Side-chain swaps in a minibinder against a Ruminococcus tail tube protein

The target, a Ruminococcus tail tube protein or possibly one domain of it: MSTYTALTERSALPVNIGGTVIYCESFRISAARVMKEESTADGGTVLTNSAFRSSRLAFTGRVCITDDPEDIILGYNALVRSASGFGINYMGLSFSDCRMLSYTLEDKGGEWADVTVTVMTAEPVIREVTP

The starting minibinder, 72 residues long: SLSEEELIEKVEEEYRRPLVRKIKDLLKKYPVGEKEKREMVRFYVGELYKEFGIKDEKAAREFSKEILKEVQ

Modelled complex:
Amino acid sequence: MSTYTALTERSALPVNIGGTVIYCESFRISAARVMKEESTADGGTVLTNSAFRSSRLAFTGRVCITDDPEDIILGYNALVRSASGFGINYMGLSFSDCRMLSYTLEDKGGEWADVTVTVMTAEPVIREVTP
Amino acid sequence: SLSEEELIEKVEEEYRRPLVRKIKDLLKKYPVGEKEKREMVRFYVGELYKEFGIKDEKAAREFSKEILKEVQ
Repeated sequence: MSTYTALTERSALPVNIGGTVIYCESFRISAARVMKEESTADGGTVLTNSAFRSSRLAFTGRVCITDDPEDIILGYNALVRSASGFGINYMGLSFSDCRMLSYTLEDKGGEWADVTVTVMTAEPVIREVTP
Repeated sequence: SLSEEELIEKVEEEYRRPLVRKIKDLLKKYPVGEKEKREMVRFYVGELYKEFGIKDEKAAREFSKEILKEVQ
């Protein structure tokens, strides 16, 4: 019998965002540096002055909607509209001062809704500290 | 060929121990309350059933109750 994805260590890892657990099936992180190219008098170029763009995180998965689906939607709406940052721990990594850019939630009539949450943080990622 | 009931019994027998192990490991990393624990168990039972094409939601909920007791 083949190994089934539901039983692997990596399949659908839970992530708590704003008090709602997403069983995350896809995670994307991007980060970048801002650099300038400047021309020199002798016809060459230099790379100067670097900054770091905020990290963008995207979590795609499913949330349980059998009990109080309205609480999930209201919670996500509050996070999108909030001026306050929040923390996320995922895959042994800690992301601080995250701000929610957007979410989508698709209710298809079952126990689970498809969700995508996109956040940004200007803080560096660190290894999650366990007690 | 197996009936759906026979398939369910075979899948549950073969995968009970790996499923309990996975959920216990997750609970060590993600301590959650009882509501979230029930949701986690229900999710992974559902995923197991889905991989075998089993659509019996009542059986899935009953198996979830058994798994929940074992991961306590």

Every structure and binding outcome here is computed, with none measured.

The site spans the target's N-terminal loop (Y4, L7, A12), a strand surface (P14, Y23, R62, C64, W112), and two acidic loop residues, D67 and E111. The starting binder lays helix 1 against the N-terminal loop and helix 2 across the strands, while helix 3 reaches the target's E111. Each candidate is made from the running best and compared with it.

1. With L19I/E36F/Y44M/R61K, the target is predicted to be held far more weakly. In the starting binder, L19 rests on target L7, E36 grazes target V21 and Y23, Y44 hydrogen-bonds to the backbone of target A12, and R61 pairs with target E111. The variant has no reliable placement. Losing the tyrosine's ring and hydroxyl is a plausible cause, but the four swaps cannot be separated here.

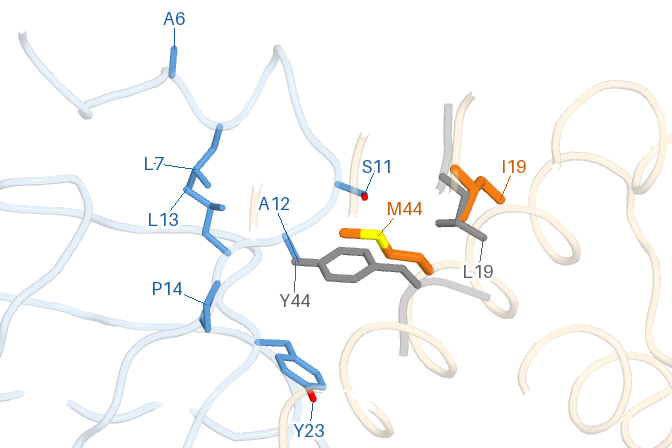
Y44M and L19I near target L7, A12 and Y23, with old side chains gray, new ones orange and target residues blue. Throughout, dashed lines are the polar contacts of just the one model drawn; only those that persist from model to model count as bonds in the text.

2. For K35R, the computed verdict is inconsequential. The binder's lysine lies against target D67, whereas the arginine only brushes it. Both put a positive charge near an acidic loop, and the larger head group seems to add nothing useful.

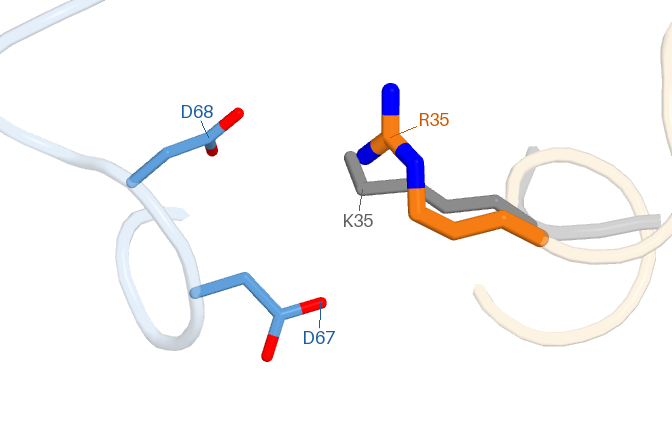
K35R beside target D67 and D68.

3. Carrying Y44F, the modelled complex appears about as stable as the running best. The hydrogen bond to the backbone of target A12 goes with the hydroxyl, while the new residue's own backbone bonds to target Y4. Binder Y15 also gains bonds to the target's N-terminal backbone. The hydroxyl looks dispensable, at least while the ring remains.

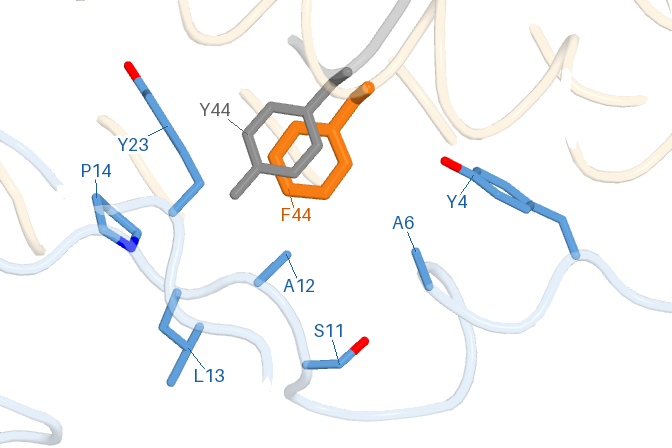
Y44F among target Y4, A12, P14 and Y23.

4. Should E51I be made, recognition of the target is expected to continue essentially unaltered. The binder's glutamate leans on target Y4 and hydrogen-bonds to target T5. Isoleucine keeps neither contact and the binder shifts, which suggests that this attachment contributes little overall.

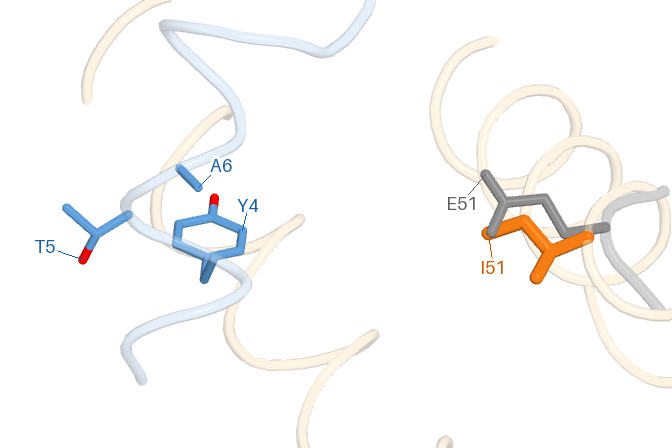
E51I next to target Y4, T5 and A6.

5. Checked in silico, P18I/L19A/F43I/E51S looks like a large downgrade. Binder P18, L19 and E51 originally lie along the target's N-terminal loop, and binder F43 nestles among target A12, Y23, R62 and W112. No convincing complex emerges after the swaps. Isoleucine may fill that aromatic pocket poorly, though any of the other changes could share the blame.

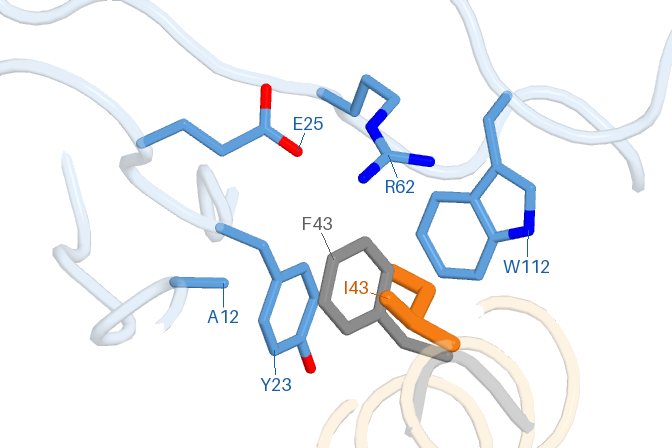
F43I laid onto the earlier design's pose, with target A12, Y23, E25, R62 and W112.

6. With E57S, the predicted grip on the target is about equally tight. Serine removes a negative charge on binder helix 3 that sits close to target E111, but the salt bridge from binder R61 to that same glutamate also disappears. The relief and the loss may cancel, or both may be minor.

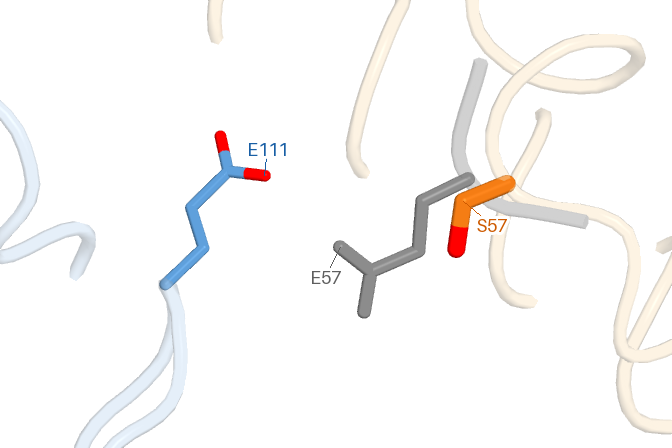
E57S near target E111.

7. The modelled effect of E36R is negligible. Where the binder's glutamate only skims target V21 and Y23, arginine settles against V21 and hydrogen-bonds to the backbone of target G19. Binder K35 also picks up a salt bridge to target D68. Such polar contacts may do little more than replace interactions with water.

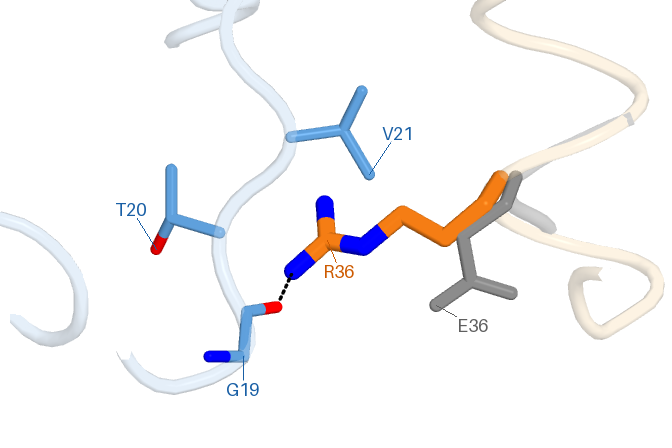
E36R alongside target G19, T20 and V21.

8. With F43W in place, the complex matches the running best in predicted stability. Tryptophan keeps the phenylalanine's contacts with target A12, Y23, R62 and W112 and extends to target E25, while binder M40 loses its backbone hydrogen bond to target Y23. The pocket seems to accept a larger aromatic ring without rewarding it.

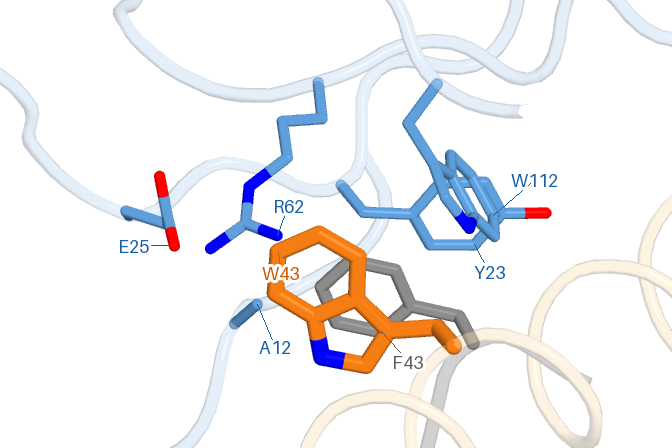
F43W surrounded by target A12, Y23, E25, R62 and W112.

9. Should P18I be made, predicted recognition stays much the same. The binder's proline lightly touches target L7, and isoleucine is just as loosely associated with target T8. Replacing a proline often helps a helix, but no benefit shows at this marginal position.

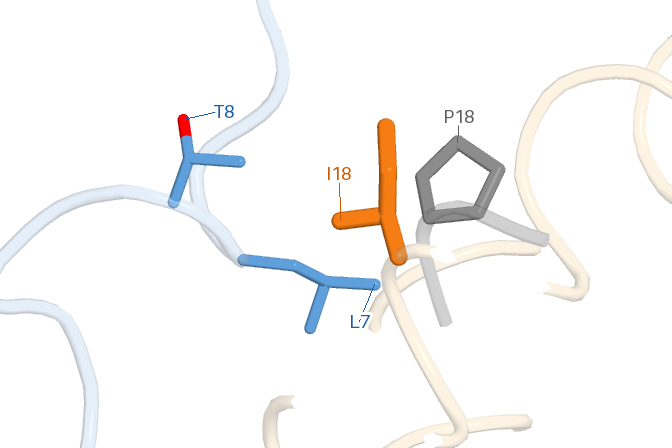
P18I near target L7 and T8.

10. In silico, Y30Q looks like a wash. The tyrosine, in a binder loop, lies on target P14, which glutamine scarcely reaches. The bridge from binder R61 to target E111 also lapses, so neither it nor the ring appears essential.

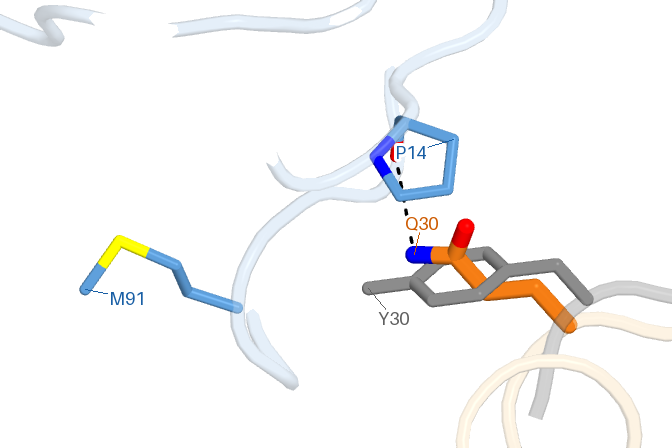
Y30Q with target P14 and M91.

11. If E14D is adopted, the target is expected to be held about as tightly. Neither acid at this position in binder helix 1 makes a lasting target contact, and a new salt bridge between binder K35 and target D68 brings no evident gain. The starting design is still the running best.

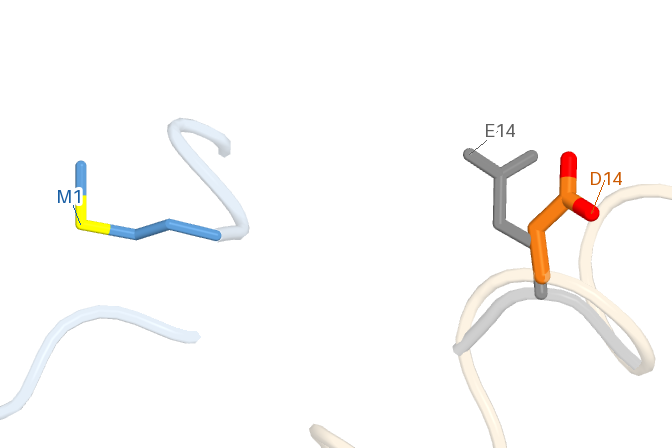
E14D and target M1.

12. For Y30V, the computed verdict is beneficial. The binder gives up the tyrosine's packing against target P14 for a valine that only grazes target P14 and N16, and its R61 bridge to target E111 drops out. These contacts do not explain the gain. Since glutamine here is neutral, a compact hydrophobic residue may suit the loop particularly well. Y30V is carried forward.

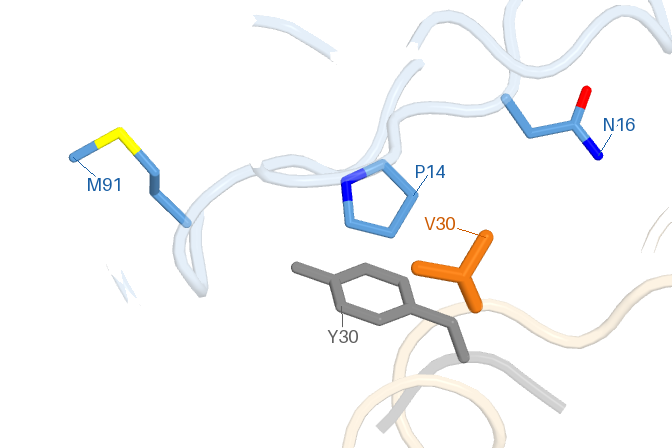
Y30V near target P14, N16 and M91.

13. Carrying E39H, the modelled complex appears more stable than the running best. The glutamate on binder helix 2 rests against target C64 but puts its charge close to target D67. Histidine keeps the packing and hydrogen-bonds to that aspartate. Binder R38 now forms a salt bridge with it too, and binder R61 regains target E111. Exchanging a repulsive neighbour for a bonding partner is the likely benefit, and E39H joins Y30V.

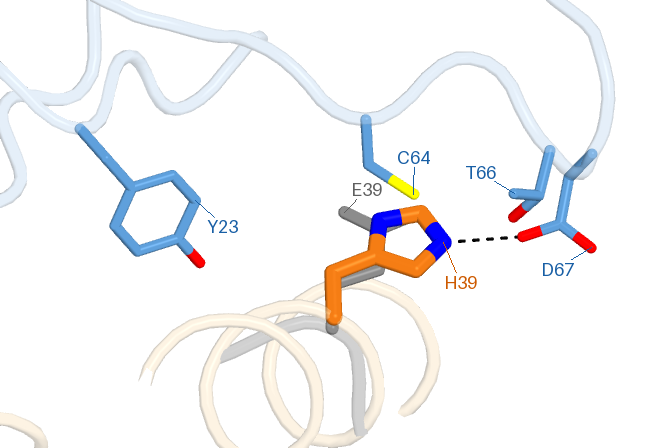
E39H among target Y23, C64, T66 and D67.

14. Should E36N/M40I/R42W/E51D be made, recognition is predicted to deteriorate sharply. In the binder, I40 keeps target Y23 but loses methionine's contact with target P14. Binder W42 lies against target E111 and W112, offering the glutamate a hydrogen bond in place of arginine's salt bridge. Binder D51 loses a faint touch on the target's N-terminal loop, and binder N36 adds a bond to target G19. The lost charge pair and thinner packing are reasonable suspects, though neither is isolated.

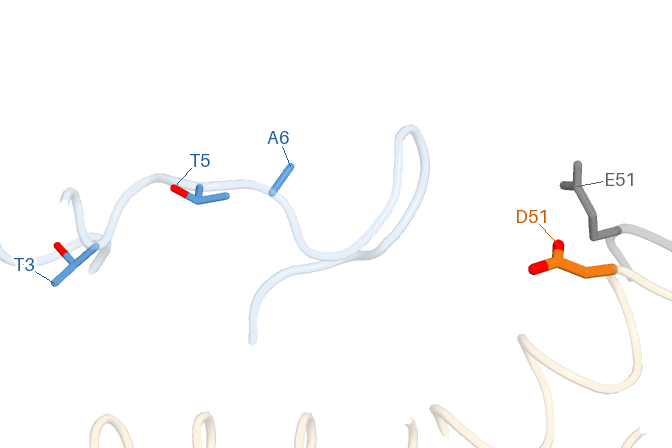
E51D beside target T3, T5 and A6.

15. Checked alone in silico, E36N looks neutral. Asparagine stays against target V21, as the binder's glutamate does, and adds a hydrogen bond to the backbone of target G19. As with arginine, that bond buys nothing apparent, and the swap is not kept. The previous candidate's decline therefore probably involves its other swaps.

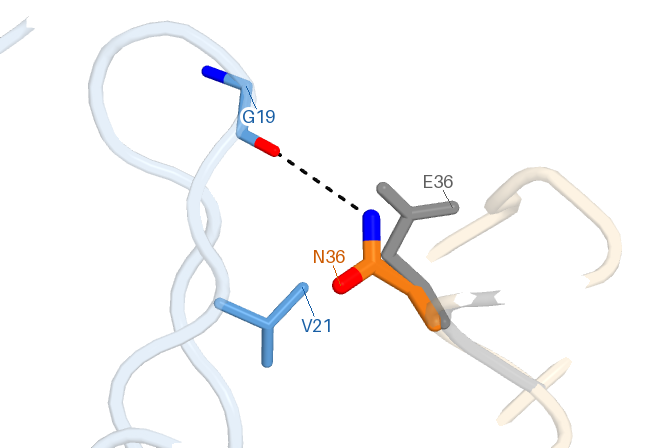
E36N next to target G19 and V21.

16. With E36D/R42K/F43P/E57W, the predicted hold on the target is far weaker. The swaps alter the binder's partners for target V21, E111 and the pocket around target Y23 and W112, and no trustworthy pose remains to inspect. Proline both removes the ring from that pocket and is likely to distort helix 2, making it the leading suspect among changes that cannot be disentangled.

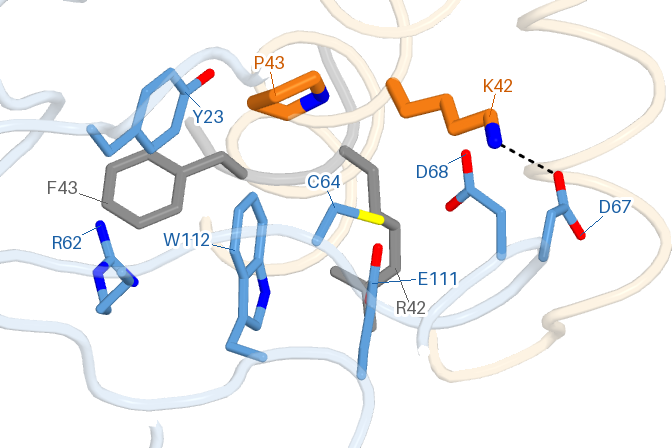
F43P and R42K with target Y23, R62, D67, E111 and W112.

17. The computed verdict on K29Q/G33T/E36N/K50E is favourable. Binder K50 sits near the like charge of target R62, and glutamate removes that repulsion while hardly touching the arginine. Binder Q29 now brushes target P14, binder T33 stays clear like the glycine before it, and binder N36 eases off target V21. Elsewhere, binder V30, P31 and Y44 gain packing on target V21, N16 and A12 respectively, although binder E47 loses its bridge to target R62. Charge relief or a better-seated loop could be responsible; E36N alone is neutral, and the others are not isolated. All four are carried forward.

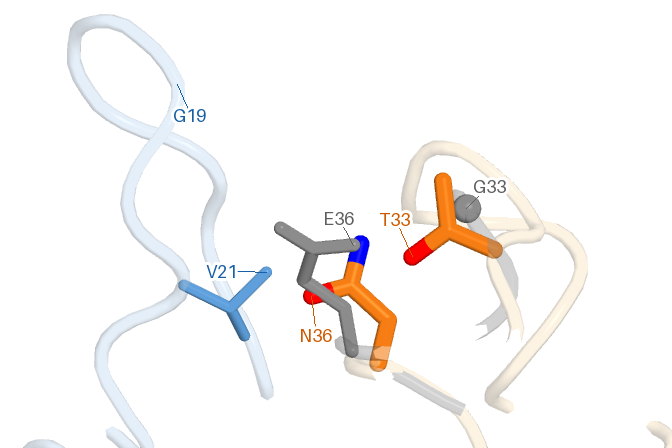
E36N and G33T with target G19 and V21.

18. Carrying L19K, the modelled complex appears far less stable than the running best. Binder L19, originally against target L7, has no persistent target contact by this stage, and the lysine variant cannot be placed with confidence. Interface contacts thus offer no explanation. The leucine may support the binder's own helical packing, where a charge would be costly.

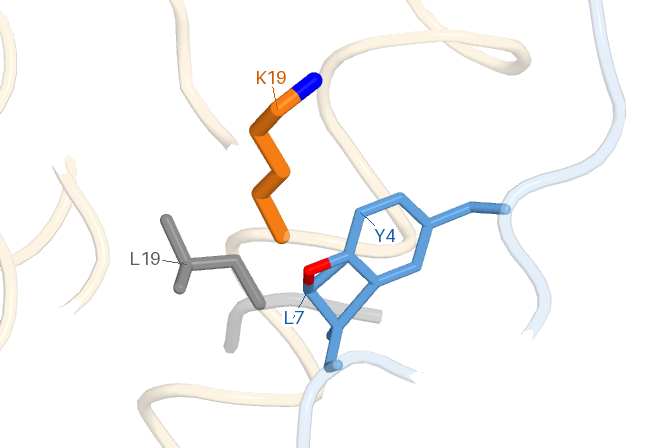
L19K laid onto the earlier design's pose, with target Y4 and L7.

19. Should Y44M be made, predicted recognition deteriorates greatly. The binder's tyrosine sits against target A12 and Y23 and bonds to the alanine's backbone. Methionine only skims target Y4 and L7, and the binder shifts: its K22 and E47 let go of target S11, and E47 ends up paired with target R62 but close to target E25. Since phenylalanine is tolerated in the starting design, the ring is probably what matters most.

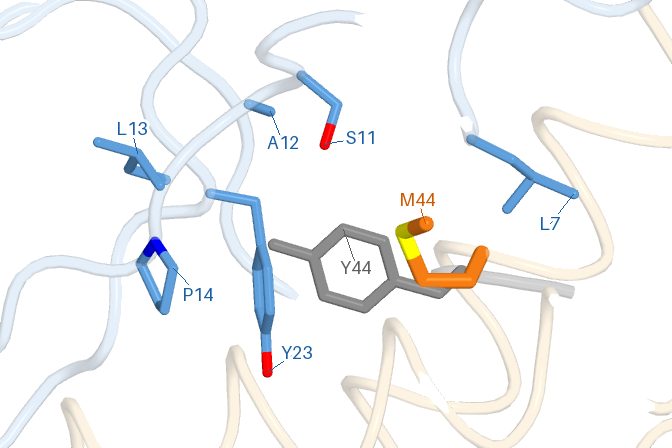
Y44M among target L7, S11, A12 and Y23.

The best design overall is candidate 17, which carries K29Q/Y30V/G33T/E36N/E39H/K50E and is predicted to bind far better than the start, with a confidently modelled interface.

Its sequence: SLSEEELIEKVEEEYRRPLVRKIKDLLKQVPVTEKNKRHMVRFYVGELYEEFGIKDEKAAREFSKEILKEVQ

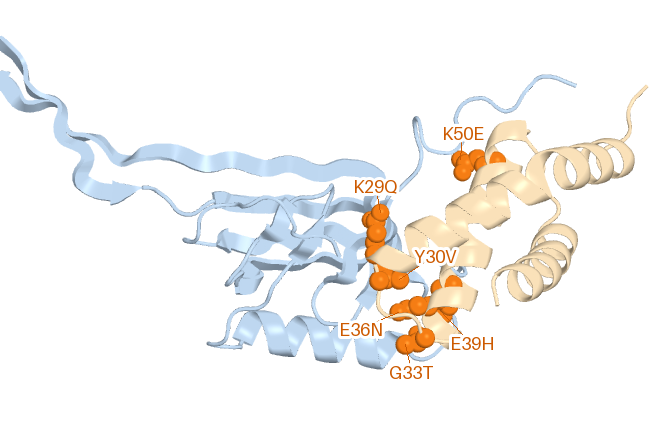
The whole final complex, with the target pale blue, the binder pale orange and side chains that differ from the start as orange spheres.

The predictions favor an interface carried by binder helix 2, with aromatic rings at positions 43 and 44. Phenylalanine or tryptophan at 43 fits among target A12, Y23, R62 and W112, and tyrosine at 44 covers target A12 and Y23, with phenylalanine an apparent alternative. Beside them, binder M40 spans target P14 and Y23, though its contribution is never tested alone.

Around that core, they favor complementary polar groups: histidine at binder 39 and arginine at 38 facing target D67, and arginine at binder 42 facing target E111. Of these, only the histidine is supported by a single swap. They also favor a compact valine at binder 30 near target P14 and, less certainly, glutamate over lysine at binder 50 near target R62.

The choices to avoid, on these predictions, are an acid at binder 39, methionine at 44, lysine at 19 and probably a non-aromatic residue at 43. Extra hydrogen bonds from binder 36 bring no expected gain, and neither do the single swaps tried at binder 14, 18, 35, 51 and 57.